# Mutating a minibinder against a Mesorhizobium DUF7660 protein

The binder covered a largely acidic surface of the DUF7660 domain-containing protein from Mesorhizobium. This surface comprised an N-terminal helix bearing leucine and tryptophan, a polar loop, a later helix rich in carboxylates, and the C-terminus.

Target sequence: MADLELWDEVDKSGAASSVQLSLFLDSVQDLPSFVRFIDALHKDREDADRKEAARSAGSHSSWNGWENGSIADFLEAAVAWATTWTDDSRRGDPAHLVDENPWKAAARIIYAGKYYE

Starting binder, 72 residues: HIRYADLSSSHKQHFAREFLRDALDVARADGPEGIAFARRALDYFRRNFPLDDEDLRGRLIAAFERRLARIQ

Predicted starting complex, target first:
């Protein structure tokens, strides 16, 4: 059933996660900074999983803004985001990816696996 | 008790995601009858649960259809 207080807490978690992960993503420019971003993303997912496990209601909450729960869905979303850009009717980050540092471009594709649907 | 129409845009998005994900769980668990239920749930969603963000709504529906197809 609708739990408005839960949904508000989930929203706060998404906002906080976005701020933190954006700092790591913005810093990606080489192998070490890419690995630090991947590690931050991994820890963010672990935290989202702890929040889901701790709640009493059996529902599919998007803790920390994770919209894709399985590895398959995550990978599908990353691919969809990266390839949707070739459509002229939509403006997104993929065109920027062509000219961007390859480490940062890869990080953006991986990051989209978390949130894109 | 709050009606769907009275939810904020953010709360409508939460409801929409949970509704569709719950329907997919039924499809995964209950074979052909679960798949039939999930299709009816999508039809009901289309008729009854608008979102202010129409692009997101379309993406949620498309994702549901892709995920349901993988179950079949």
């Amino acid at each position: 059933m609708a739990d408005l207080e839960l949904w508000d807490e989930v929203d706060k978690s998404g906002a906080a996660s976005s701020v933190q992960l954006s700092l790591f993503l913005d810093s990606v420019q080489d192998l070490p900074s890419f690995v630090r971003f991947i590690d931050a993303l991994h820890k963010d997912r672990e935290d989202a999983d702890r929040k889901e496990a701790a709640r009493s209601a059996g529902s599919h909450s998007s803790w920390n803004g994770w919209e894709n729960g399985s590895i398959a869905d995550f990978l599908e979303a990353a691919v969809a985001w990266a390839t949707t850009w070739t459509d002229d009717s939509r403006r997104g980050d993929p065109a920027h990816l062509v000219d961007e540092n390859p480490w940062k471009a890869a990080a953006r594709i991986i990051y989209a696996g978390k949130y894109y649907e | 008790h709050i009606r769907y129409a009275d939810l904020s845009s953010s709360h409508k998005q939460h409801f929409a995601r949970e509704f569709l994900r719950d329907a997919l769980d039924v499809a995964r668990a209950d074979g052909p009858e679960g798949i039939a239920f999930a299709r009816r749930a999508l039809d009901y969603f289309r008729r009854n649960f608008p979102l202010d963000d129409e692009d997101l709504r379309g993406r949620l529906i498309a994702a549901f259809e892709r995920r349901l197809a993988r179950i079949q």

All structures and outcomes were computed, and none was confirmed by experiment. Binder helix 1 ran from target Leu4, Trp7 and Asp11 toward target His60, Glu67 and Glu117, while helix 3 faced target Asn68, Asp73, Glu76, Tyr116 and Glu117. Each variant was made from the parent, the best binder so far, and replaced it only by ranking higher.

## Helix 1 against the target's N-terminal helix

The helix 1 mutation p.His11Lys was predicted to be deleterious. His11 had rested against target Leu4 and Trp7 and hydrogen-bonded to Asp8. Lysine kept the packing and formed a salt bridge with Asp8, so the compact ring may have fitted this site better than a flexible charged chain.

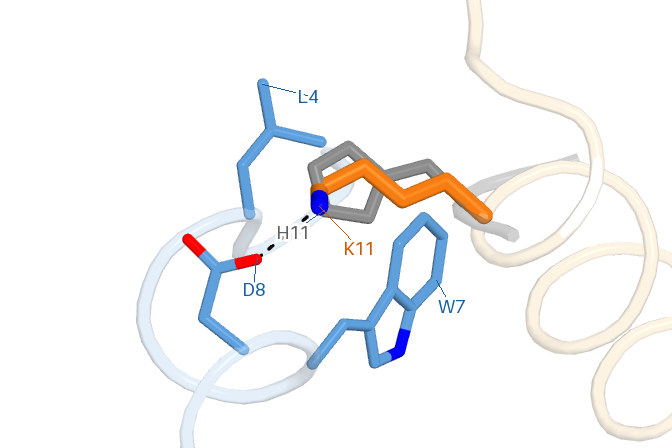
The p.His11Lys site, with the old side chain in gray, the new one in orange, and target Leu4, Trp7 and Asp8 in blue. Throughout, dashed lines are the polar contacts of just the one model drawn; the discussion ignores those that don't recur across predictions.

A variant carrying p.His14Arg in helix 1 and p.Phe49Leu in a loop ranked higher and became the parent. His14 had contacted target Trp7, Val10 and Asp11. Arginine stayed on Trp7, formed salt bridges with target Asp11 and Glu67, and hydrogen-bonded to Ser62. Elsewhere, binder Arg28 and Ala63 gained contacts, while Leu7, Ser10 and Asp25 lost theirs. Position 49 never engaged the target consistently, making arginine's reach and charge a plausible explanation, although the mutations were not separated.

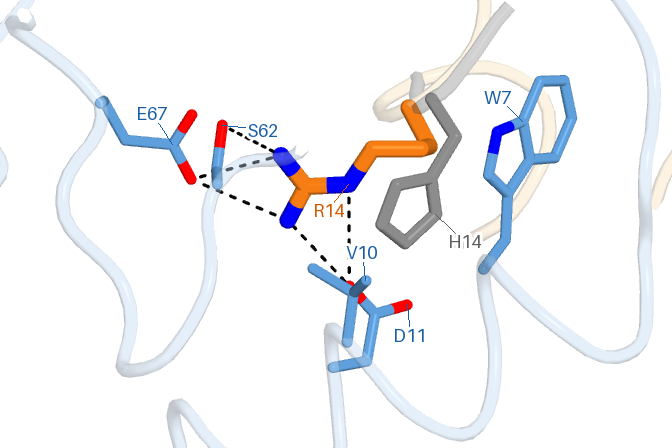
Mutation p.His14Arg among target Trp7, Val10, Asp11, Ser62 and Glu67.

## Helices 3 and 1 across the acidic surface

Together, p.Ala63His and p.Arg66Lys in helix 3 were predicted to destabilize the complex severely. In the parent, Ala63 touched target Glu117 and Arg66 paired with target Glu76. The variant could not be placed reliably on the target, so its contacts offered no explanation.

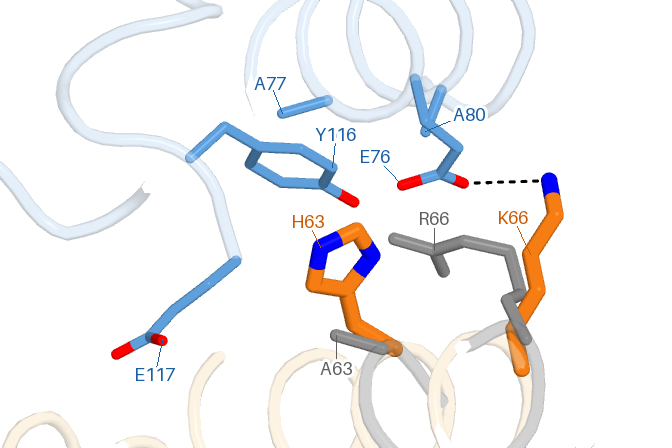
Mutations p.Ala63His and p.Arg66Lys near target Glu76, Tyr116 and Glu117.

With p.Arg14Tyr and p.Leu60Tyr, the design was expected to be a much weaker binder. No dependable binding geometry emerged. Tyrosine removed the charge that had paired with target Asp11 and Glu67, and added bulk where Leu60 of helix 3 had met target Glu117. Either change could have been responsible.

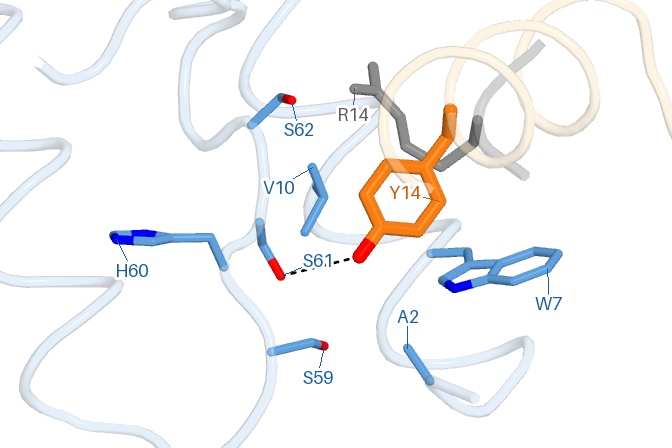
Mutation p.Arg14Tyr with target Trp7, Val10 and Ser59 through Ser62.

Near the end of helix 3, p.Arg70Tyr was predicted to be beneficial and was carried forward. Arginine's salt bridge to target Asp73 disappeared, and tyrosine made no persistent contact in return. Binder Arg67, however, now packed against target Glu76. Less crowding among positive charges may have helped it settle, though the contacts did not establish this.

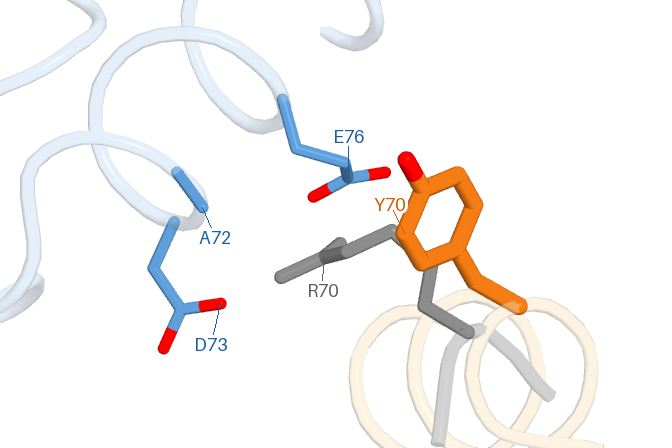
Mutation p.Arg70Tyr beside target Ala72, Asp73 and Glu76.

Back in helix 1, p.His11Glu ranked far lower. The prediction gave no trustworthy arrangement of the chains. Histidine had lain on target Leu4 and Trp7 and bonded to Asp8, and a carboxylate there would probably repel the aspartate while suiting its nonpolar neighbors poorly.

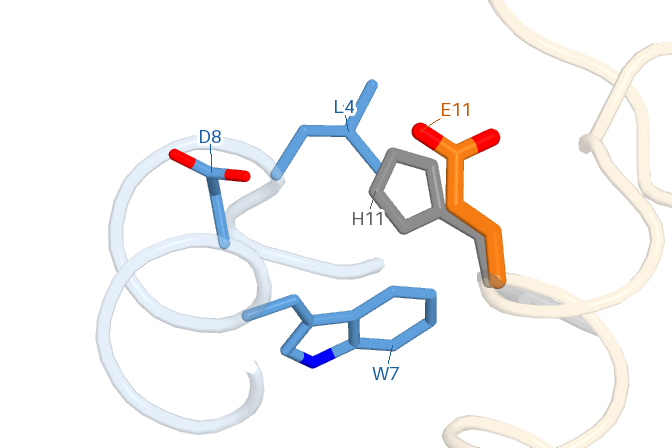
Mutation p.His11Glu beside target Leu4, Trp7 and Asp8.

The mutation p.Ala63Arg was predicted to stabilize the complex, and this variant became the parent. Alanine had only rested against target Glu117. Arginine kept that contact, added a salt bridge to it, and hydrogen-bonded to target Asn68 and the backbone of Glu67. Its long side chain apparently reached polar groups inaccessible to a methyl group.

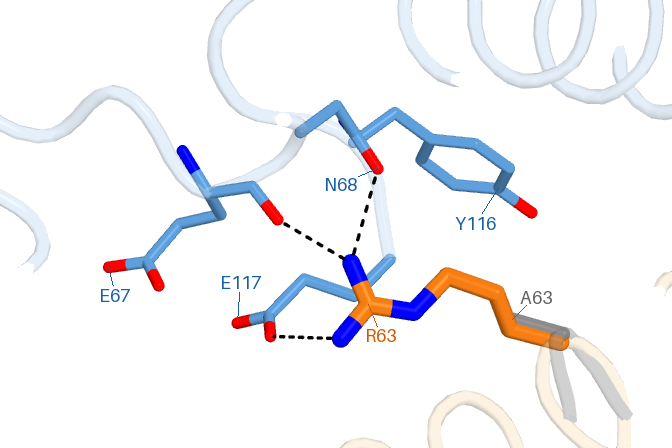
Mutation p.Ala63Arg among target Glu67, Asn68, Tyr116 and Glu117.

## Around target Trp7

Reversing a helix 1 charge with p.Glu18Arg was predicted to be neutral, so the parent stayed. Glutamate had packed against target Trp7 and hydrogen-bonded to it, whereas arginine merely grazed target Ala2, Ala57 and Ser59. Binder Phe15 and Tyr70 gained packing, and Arg59 lost its contact with target Glu117. The bond to Trp7 seemed dispensable, or at least easily offset.

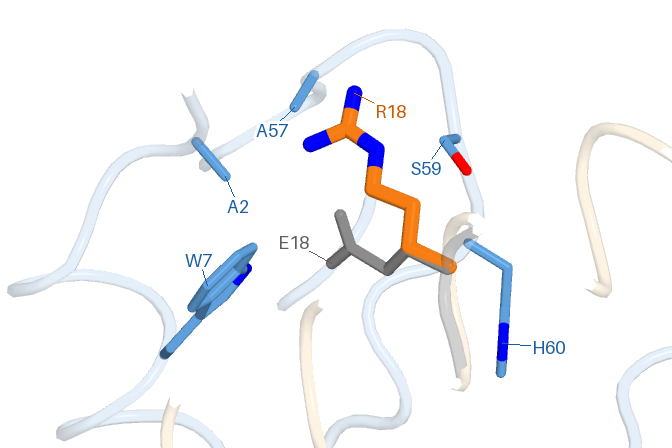
Mutation p.Glu18Arg with target Ala2, Trp7, Ala57, Ser59 and His60.

The double reversion p.Arg14His and p.Arg63Ala was predicted to be strongly deleterious. Histidine returned to target Trp7, Val10 and Asp11, and alanine to simple packing on target Glu117. Renewed contacts from binder Leu7, Ser10 and Arg21 apparently could not replace the arginines' salt bridges. The earlier comparison at position 63 suggested that alanine accounted for at least part of the drop.

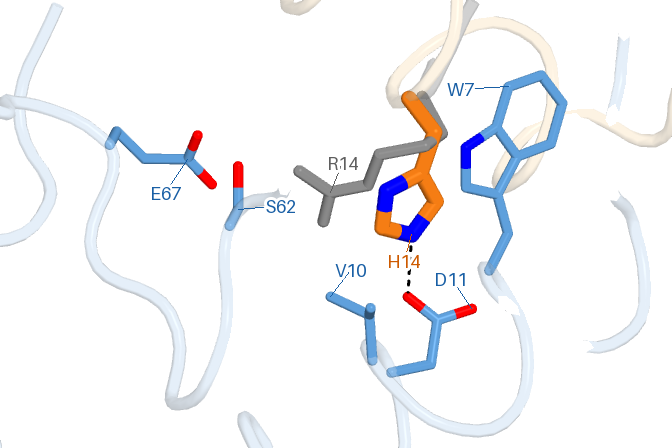
Mutation p.Arg14His among target Trp7, Val10, Asp11, Ser62 and Glu67.

Combining p.Arg14Gly with p.Glu18Leu gave a variant that ranked far lower. Glycine hardly reached target Trp7 and lost the links to target Asp11, Ser62 and Glu67. Leucine left Trp7 and only brushed target Ser59 and His60. Glycine may also have loosened helix 1, but this variant alone could not apportion the loss.

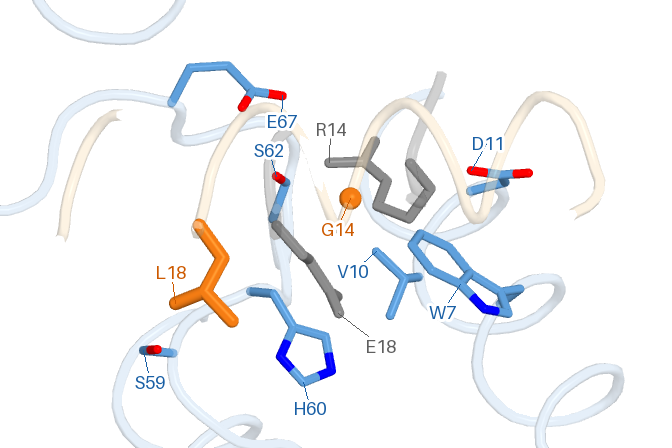
Mutations p.Arg14Gly and p.Glu18Leu near target Trp7, Asp11, Ser59, His60 and Glu67.

In helix 1, p.Phe15Ile was predicted to destabilize the complex greatly. Isoleucine still touched target Trp7, and binder Asp22 gained a hydrogen bond to target Ser59. Binder Glu18 lost its hold on Trp7, as did Arg59 on target Glu117, but those losses had been tolerated in p.Glu18Arg. A β-branched side chain was perhaps a poorer match for the indole than a flat aromatic ring.

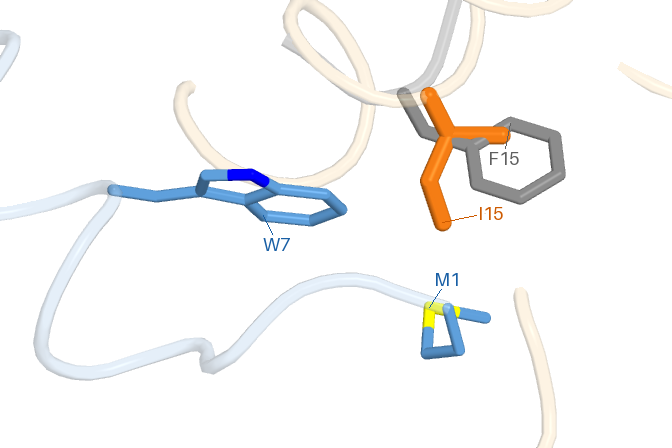
Mutation p.Phe15Ile beside target Met1 and Trp7.

The variant with p.Ser10Lys and p.His11Ser was expected to be a far weaker binder. Lys10 turned a marginal contact with target Asp11 into a salt bridge, but Ser11 no longer held target Leu4, Trp7 or Asp8. Binder Phe15 also left Trp7, and Arg14 released target Ser62 and Glu67. The new charge pair seemed unable to offset this wider loosening.

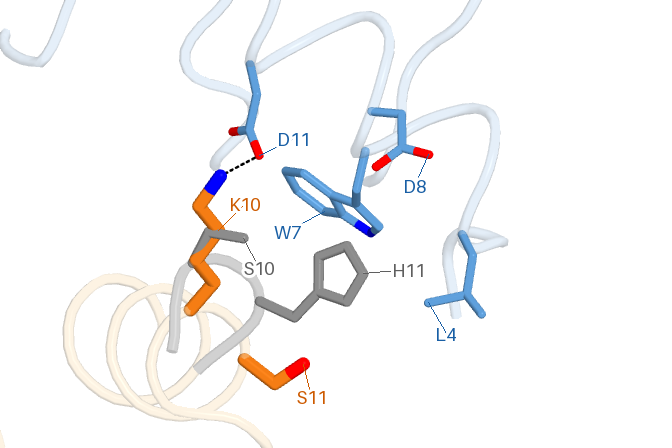
Mutations p.Ser10Lys and p.His11Ser with target Leu4, Trp7, Asp8 and Asp11.

On its own, p.Glu18Leu ranked about level with the parent and was not kept. Leucine preserved the packing on target Trp7 without the hydrogen bond. This tolerance pointed to p.Arg14Gly as the likely main liability when the two had been combined.

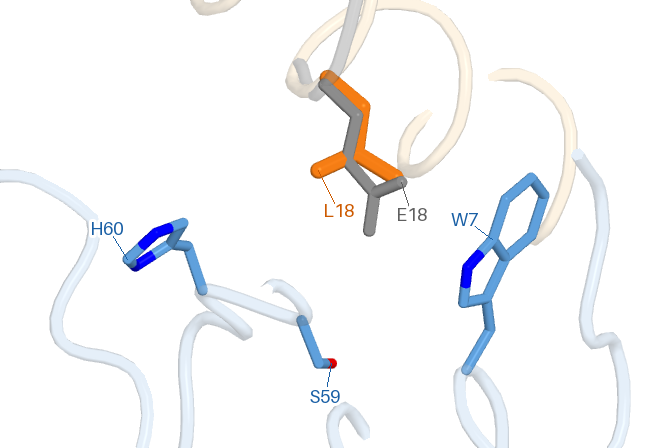
Mutation p.Glu18Leu beside target Trp7, Ser59 and His60.

## From target Glu67 to the C-terminus

The charge-preserving p.Arg67Lys in helix 3 was predicted to be highly deleterious. Arginine had packed and formed salt bridges with target Asp73 and Glu76, while hydrogen-bonding to target Asn68 and the Asp73 backbone. Lysine retained only the Asp73 salt bridge. The broad guanidinium group can serve several acceptors at once, which probably mattered beyond charge alone.

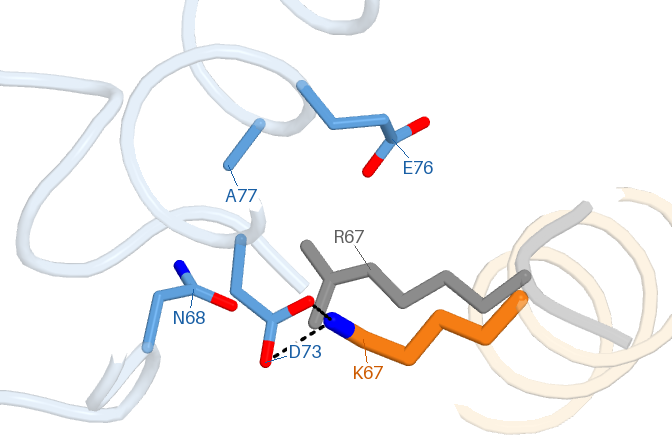
Mutation p.Arg67Lys among target Asn68, Asp73, Glu76 and Ala77.

Introducing p.Leu60Phe left the design ranked far below the parent. Leucine had sat against target Glu117, and with phenylalanine the binding mode became uncertain. The earlier variant containing Tyr60 had behaved similarly, suggesting little room for an aromatic ring here.

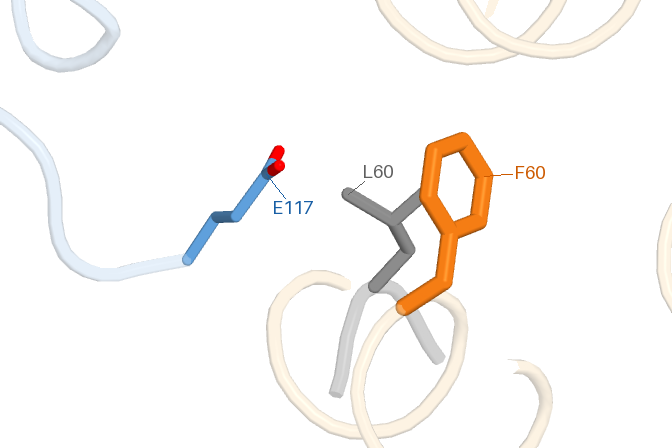
Mutation p.Leu60Phe beside target Glu117.

For p.Arg17Asn in helix 1, the prediction was a sharply destabilized complex. Arginine had lain against target Glu67 and Glu117 and paired with their charges, whereas the shorter, neutral asparagine only hydrogen-bonded to Glu117. New contacts from binder Arg21, Leu56 and Tyr70 apparently did not compensate.

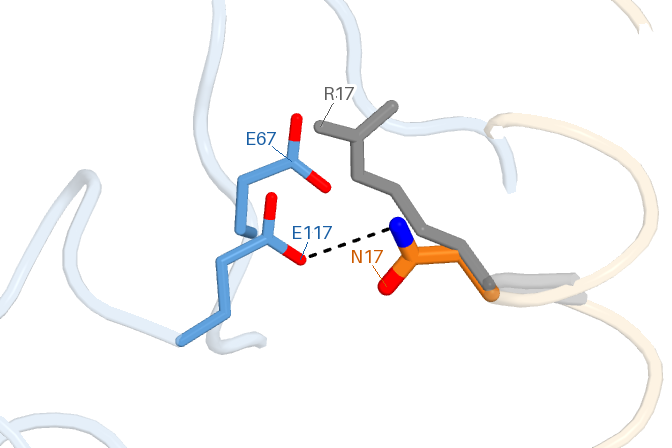
Mutation p.Arg17Asn with target Glu67 and Glu117.

Pairing p.Arg63Pro with p.Arg67Phe was expected to yield a much weaker binder. No reliable complex was obtained. The mutations removed side chains that had engaged target Glu67, Asn68, Asp73, Glu76 and Glu117, and proline may additionally have distorted helix 3.

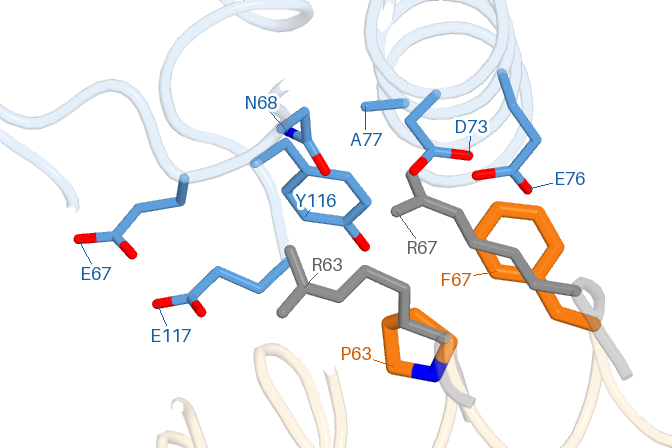
Mutations p.Arg63Pro and p.Arg67Phe, laid onto the parent's pose, with target Glu67, Asn68, Asp73, Glu76 and Glu117.

The single mutation p.Arg63Leu ranked much lower. Leucine still packed against target Glu117 but lost the salt bridge and the hydrogen bonds to target Glu67 and Asn68. Binder Arg21 shifted its bonds along the target loop, and binder Arg67 stopped packing on target Glu76. As with alanine, nonpolar contact seemed a poor substitute for arginine's polar network.

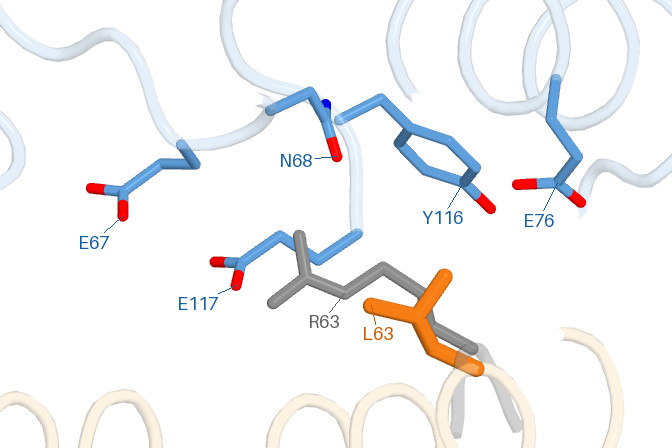
Mutation p.Arg63Leu among target Glu67, Asn68, Glu76, Tyr116 and Glu117.

Jointly, p.Phe15Met and p.Arg66Trp were predicted to be severely deleterious. They replaced the ring on target Trp7 and the charge paired with target Glu76. The variant's placement was too uncertain to show which loss mattered more.

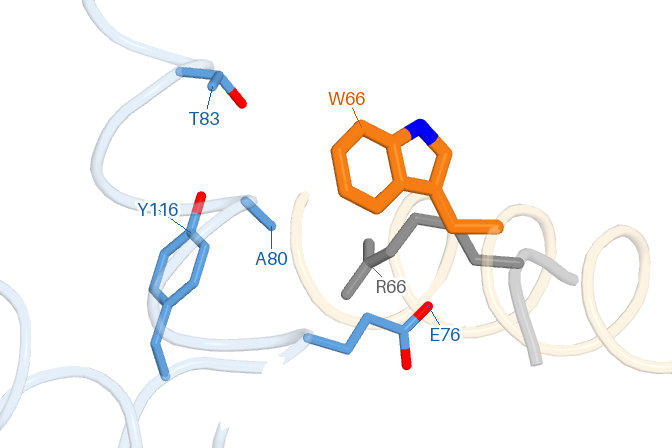
Mutation p.Arg66Trp near target Glu76, Ala80, Thr83 and Tyr116.

## The whole interface

The best design carried p.His14Arg, p.Phe49Leu, p.Ala63Arg and p.Arg70Tyr. It ranked far higher than the starting binder, and its interface was predicted with confidence.

Final sequence: HIRYADLSSSHKQRFAREFLRDALDVARADGPEGIAFARRALDYFRRNLPLDDEDLRGRLIARFERRLAYIQ

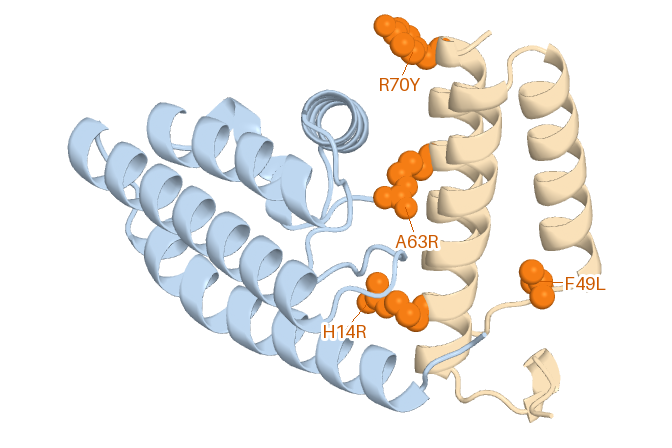
The final complex, with the target in pale blue, the binder in pale orange, and side chains that differ from the start as orange spheres.

The predictions favored arginines that joined several polar groups on the target. Binder Arg14 spanned target Asp11 and Glu67, while binder Arg17 and Arg63 linked the target's Glu67 loop to Glu117. Binder Arg67 gathered target Asn68, Asp73 and Glu76. The favored packing residues were the rings of binder His11 and Phe15 on target Trp7, and the aliphatic Leu60 against target Glu117. Binder position 18 tolerated acidic, basic and nonpolar side chains.

Positive charge was not favored everywhere, since tyrosine outranked arginine at binder position 70 and histidine outranked lysine at 11. The predictions also argued against an acid at binder position 11, isoleucine at 15, an aromatic ring at 60, and shorter replacements for the bridging arginines, including even lysine at 67.